# Substitutions in an antibody Fv against a LytTR-type protein

The target, an HTH LytTR-type domain-containing protein from Clostridia: MKLIVNQDLQIPETEITIRCACMDSRLERLINQIRQYAFSLTGYQEDKEYQLPLDQIFFMDTVDGKTFLYLEKEVYTCRDTLTSLEERLSRTSFTRISKSCLVNTSFLKSVRPLYNHRLEAILQNGEKLIITRNYIEPLKEKLKGANL

The starting antibody Fv: VH: EVQLQESGPSLVKPSQTLSLTCSVTGDSVSSSDWSWIRKFPGNKLEYMGYIEDDGDTYYHPSLKSRISITRDTSKNQYYLQLNSVTTEDTATYYCARADLEYWGQGTSVTVSS VL: DIVLTQSPATLSVTPGDSVSLSCRASQSVSDWFHWYQQKSHESPRLLIKYVSERNSGIPSRFSGSGSGTDFTLSINSVETEDFGMYFCQQDSSDPQTFGGGTKLEIK

The site centres on a target loop, Y115, N116 and H117, flanked by strand residues P113, L114, R118 and L119. Helical residues R133, I136 and K140 lie alongside.

Binder residues carry the prefix VH or VL, and residues without a prefix belong to the target. Numbering is sequential along each chain. All structures and outcomes here are computed predictions, with no experiment behind them. Each mutant is made from, and compared with, the incumbent, the best design so far.

## VH D99E and VL D91E

What happens when aspartates in CDR-H3 and CDR-L3 each grow by one methylene?

Result: Predicted affinity decreases sharply. In the incumbent, VH D99 rests against Y115, while VL D91 touches Y115 and N116 and hydrogen-bonds to the backbones of N116 and H117. The mutant cannot be placed reliably. Since charge is preserved, extra length may crowd the target loop, though either substitution could be responsible.

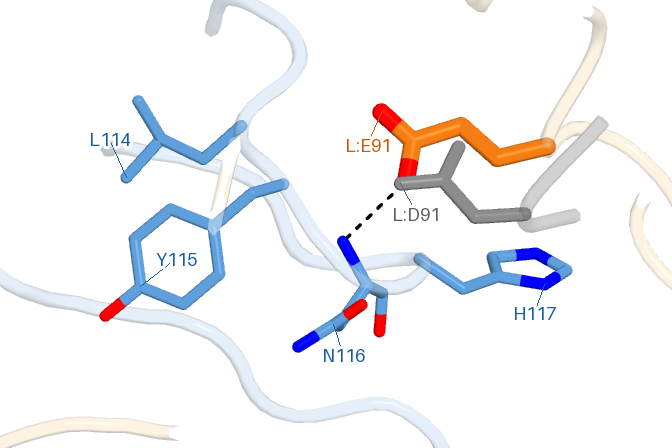
VL D91E beside target L114 to H117, with the old side chain gray, the new one orange and target residues blue. Throughout, dashed lines are the polar contacts of just the one model drawn; the discussion ignores those that don't recur across predictions.

## VL W32K and VL D91S

How does the Fv fare with lysine in CDR-L1 and serine in CDR-L3?

Result: This mutant is far less likely to bind, by the model. VL W32 lies against P113, H117, L119 and I136 and hydrogen-bonds to the backbones of L114 and R118. No dependable arrangement emerges after the change. A flexible, charged lysine probably cannot replace the broad indole, and serine lacks the reach and charge of VL D91.

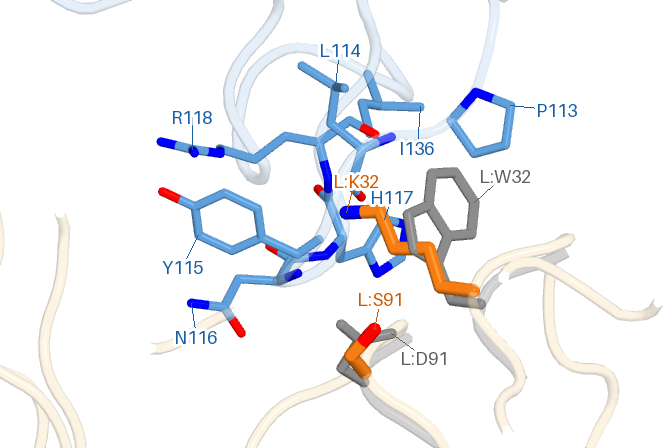
VL W32K and VL D91S, overlaid on the incumbent's pose, with target P113 to R118 and I136.

## VL D91R and VL S92N

What follows from placing arginine and asparagine side by side in CDR-L3?

Result: The pair comes out far behind in the prediction. Both original residues hydrogen-bond to H117 through their backbones, and the new contacts are uncertain. Arginine reverses the charge and adds bulk beside Y115 and N116, a plausible cause that cannot be separated from the asparagine.

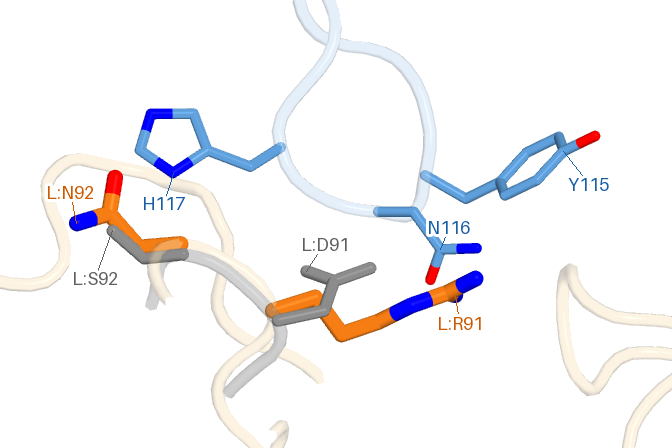
VL D91R and VL S92N, overlaid on the incumbent's pose, with target Y115, N116 and H117.

## VH D33E

Does the length of this CDR-H1 acid matter?

Result: The mutant is predicted to bind worse. Like the aspartate, glutamate sits against Y115, hydrogen-bonds to it and forms a salt bridge with R118. The contacts therefore do not explain the loss, although the longer chain might make them with more strain.

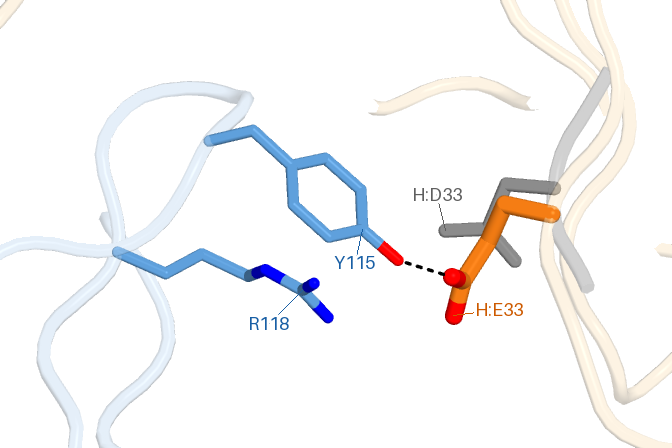
VH D33E with target Y115 and R118.

## VH A98P and VL D31R

What do proline in CDR-H3 and a charge reversal in CDR-L1 do together?

Result: Predicted affinity decreases. VH A98 originally touches Y115 and VL D31 touches P113, but the mutant's placement is unresolved. Proline may reshape CDR-H3, or arginine may fit poorly beside the nonpolar ring of P113.

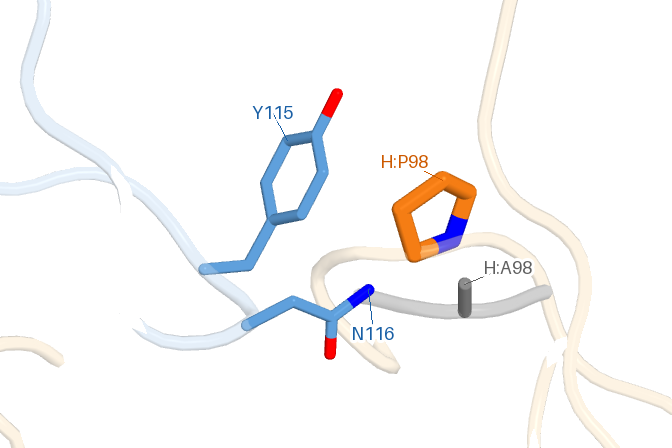
VH A98P with target Y115 and N116.

## VL D91P

What is the effect of proline alone at this CDR-L3 position?

Result: The Fv is predicted to bind much worse. The aspartate's contacts with Y115, N116 and H117 give way to an uncertain complex. Proline removes both the carboxylate and the backbone NH and restricts the loop's shape, so it probably disrupts hydrogen bonding to the target's main chain.

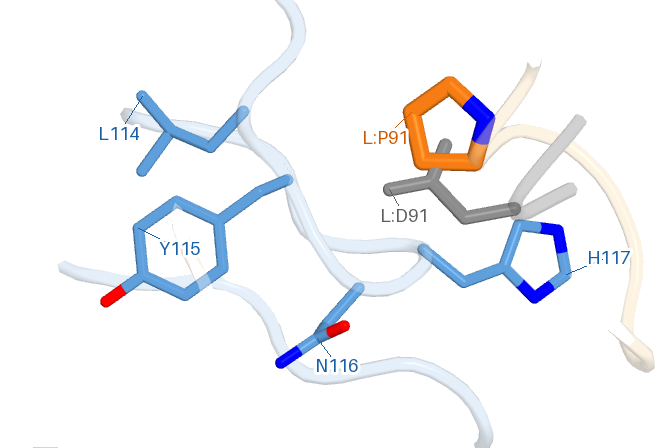
VL D91P with target L114 to H117.

## VL D91T, VL S92Q and VL D94W

How does a broader rewrite of CDR-L3 compare with the incumbent?

Result: It falls far behind in the prediction, and the starting design remains the incumbent. The substitutions remove the acid that bonds to the N116 backbone, enlarge the residue beside H117 and eliminate the charge that pairs with R133. With no trustworthy structure for the mutant, the loss cannot be divided among them.

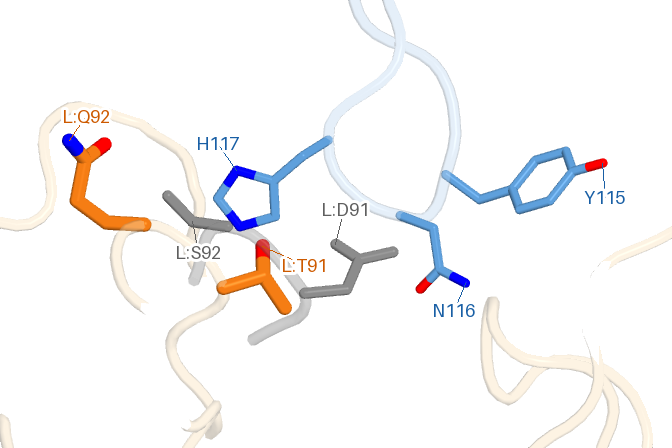
VL D91T and VL S92Q with target Y115, N116 and H117.

## VL S92Y

What happens when an aromatic ring replaces this small CDR-L3 side chain?

Result: Predicted affinity increases, and VL S92Y is carried forward. Serine offers H117 only a backbone hydrogen bond. Tyrosine keeps that bond and also packs against the histidine, whose flat ring suits an aromatic partner. This gain apparently outweighs the loss of contact between VH Y50 and N116 and between VL D31 and P113.

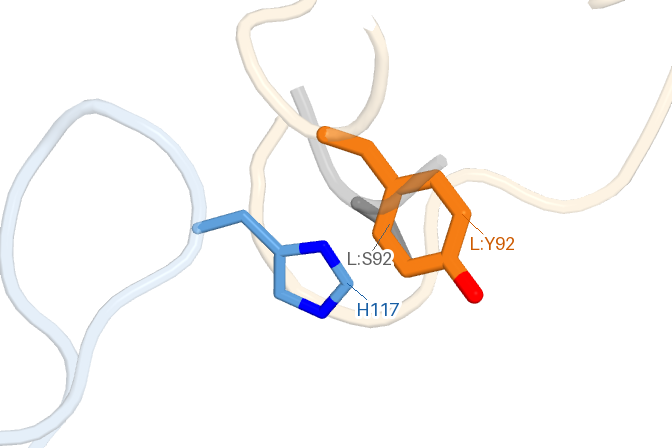
VL S92Y with target H117.

## VL Y50D

How does an acid compare with tyrosine in CDR-L2?

Result: By the model, the mutant is much less likely to bind. VL Y50 covers P113 and L114 and hydrogen-bonds to the Y115 backbone, whereas the aspartate version has no well-defined fit. A short, charged side chain probably neither covers this nonpolar patch nor reproduces the hydrogen bond.

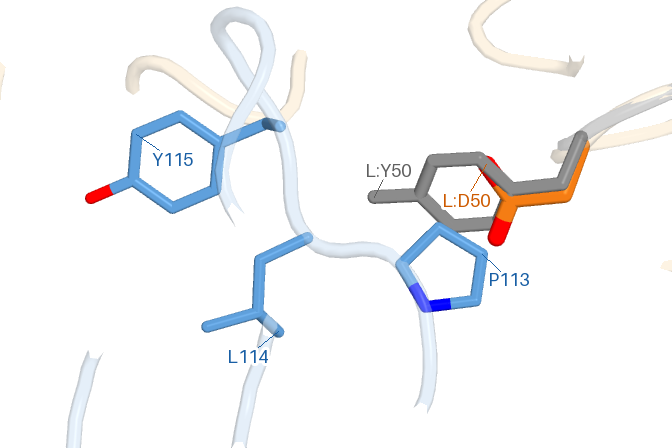
VL Y50D, overlaid on the incumbent's pose, with target P113, L114 and Y115.

## VH S30A, VH Y58T and VL S30D

What comes of changing residues in CDR-H1, CDR-H2 and CDR-L1 at once?

Result: This mutant comes out ahead in the prediction and becomes the incumbent, with all three substitutions. None of the old residues touches the target consistently, nor do the new VH residues. VL D30 just grazes K140, which suggests some electrostatic attraction, but so faint a contact does not establish the source of the gain.

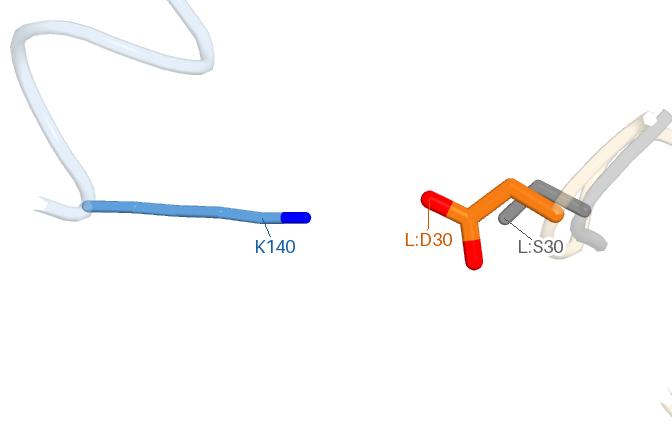
VL S30D with target K140.

## VL D30Y and VL W32Y

What do two tyrosines do in CDR-L1?

Result: Predicted affinity decreases steeply. The mutant gives up the acid near K140 and the indole spanning P113, H117, L119 and I136, and where the tyrosines settle is unclear. The smaller ring at VL position 32 may cover that surface poorly, though VL D30Y could also contribute.

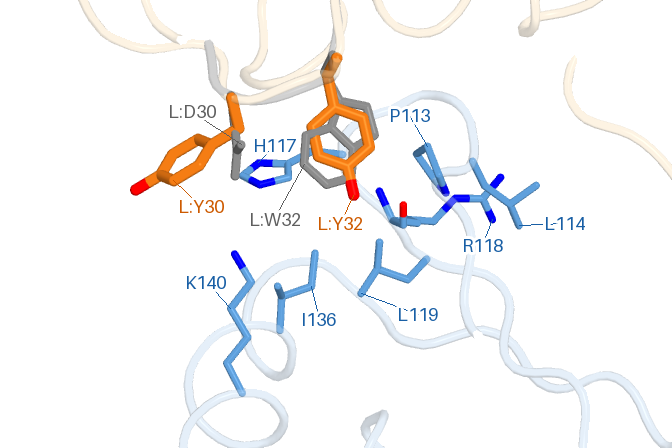
VL W32Y and VL D30Y, overlaid on the incumbent's pose, with target residues including P113, H117, I136 and K140.

## VL W32F and VL Y92L

How do purely nonpolar side chains fare at these CDR-L1 and CDR-L3 positions?

Result: The mutant is predicted to bind far worse. Both incumbent rings lie against H117, and their replacements yield no reliable complex. Phenylalanine is smaller than tryptophan and lacks its NH donor, while leucine has no aromatic face. Hydrophobicity alone seems insufficient for at least one of these positions.

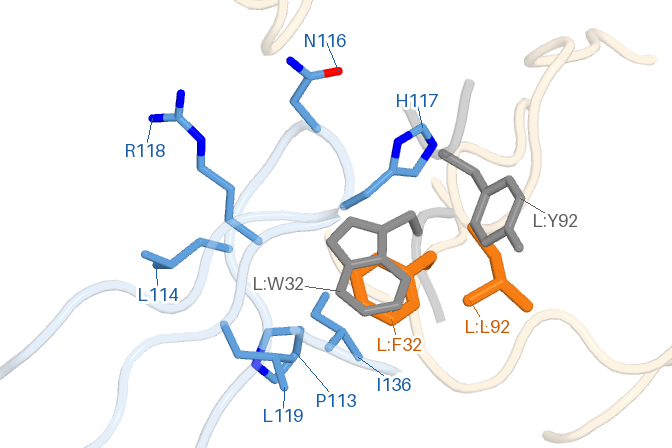
VL W32F and VL Y92L with target residues including P113, H117, L119 and I136.

## VH A98V and VL Y92Q

What follows from valine in CDR-H3 together with glutamine in CDR-L3?

Result: Binding becomes far less likely, by the model. VH A98 meets Y115 and VL Y92 meets H117 in the incumbent, but the new contacts cannot be assigned. Branched valine may crowd Y115, glutamine may forfeit the ring packing on H117, or both.

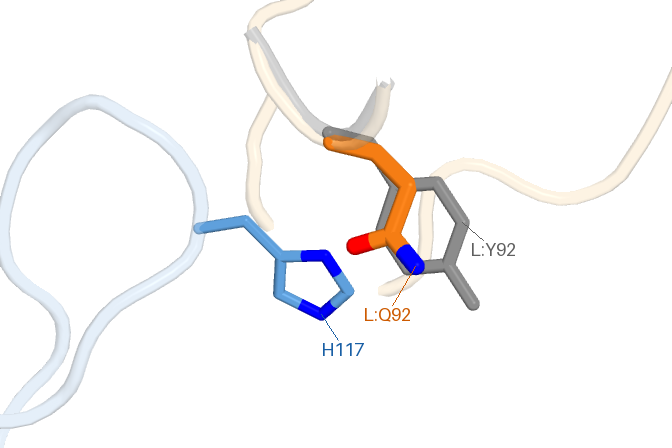
VL Y92Q, overlaid on the incumbent's pose, with target H117.

## VH D53K and VL D31V

What happens when aspartates in CDR-H2 and CDR-L1 become lysine and valine?

Result: The mutant is predicted to bind better, and both substitutions join the incumbent. VL D31 has no lasting target contact at this stage, whereas VL V31 settles against P113, a natural nonpolar pairing. VH position 53 makes no consistent contact before or after. The valine offers the more direct explanation, but the change in overall charge may also matter.

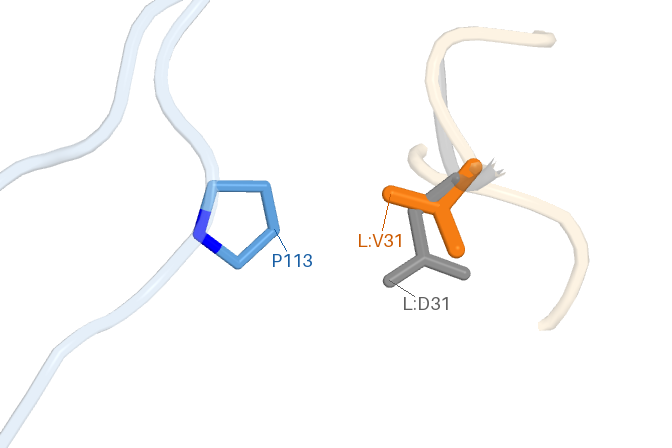
VL D31V with target P113.

## VL W32E and VL Y50G

How does the Fv respond to glutamate in CDR-L1 and glycine in CDR-L2?

Result: It comes out far behind in the prediction, so the incumbent stays. Both original rings touch P113 and, between them, reach L114, H117, L119 and I136. The mutant finds no convincing placement, probably because glutamate brings charge to a largely nonpolar surface and glycine leaves a gap.

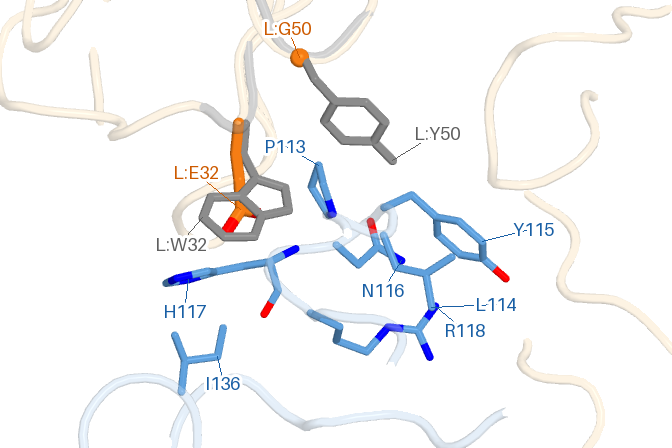
VL W32E and VL Y50G, overlaid on the incumbent's pose, with target P113 to R118 and I136.

## The final design

The best design overall: VH: EVQLQESGPSLVKPSQTLSLTCSVTGDSVASSDWSWIRKFPGNKLEYMGYIEKDGDTTYHPSLKSRISITRDTSKNQYYLQLNSVTTEDTATYYCARADLEYWGQGTSVTVSS VL: DIVLTQSPATLSVTPGDSVSLSCRASQSVDVWFHWYQQKSHESPRLLIKYVSERNSGIPSRFSGSGSGTDFTLSINSVETEDFGMYFCQQDYSDPQTFGGGTKLEIK

It carries VH S30A, VH D53K, VH Y58T, VL S30D, VL D31V and VL S92Y. It is predicted to bind far better than the start, and its interface is modelled with confidence, although an initial salt bridge between VH D56 and K99 is absent.

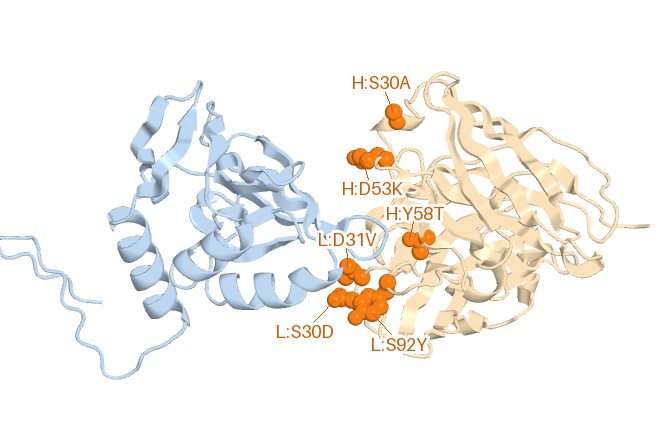
The final complex, with the target pale blue, the binder pale orange and side chains that differ from the start as orange spheres.

## What this target wants

The predictions favor aromatic packing around P113 to L119, combined with hydrogen bonds to that segment's backbone. Single substitutions support tyrosine at VL position 50, against P113 and L114, and at VL position 92, against H117. VL W32 also appears central, although it is only ever replaced alongside another residue.

Among polar contacts, the predictions favor short acids: VL D91 against the target loop and VH D33 against Y115 and R118. The final design also keeps small VH A98 and acidic VH D99 on Y115, VH Y50 and VL Q96 on N116, and VL D94 paired with R133. Valine beside P113 and an acid near K140 may help, though neither is tested alone.

The predictions argue against removing the VL aromatic rings, lengthening VH D33 or placing proline at VL position 91. Combined substitutions also caution against other replacements of VL D91 and against enlarging VH A98. The favored designs preserve the core hydrogen bonds and add compatible contacts beside them.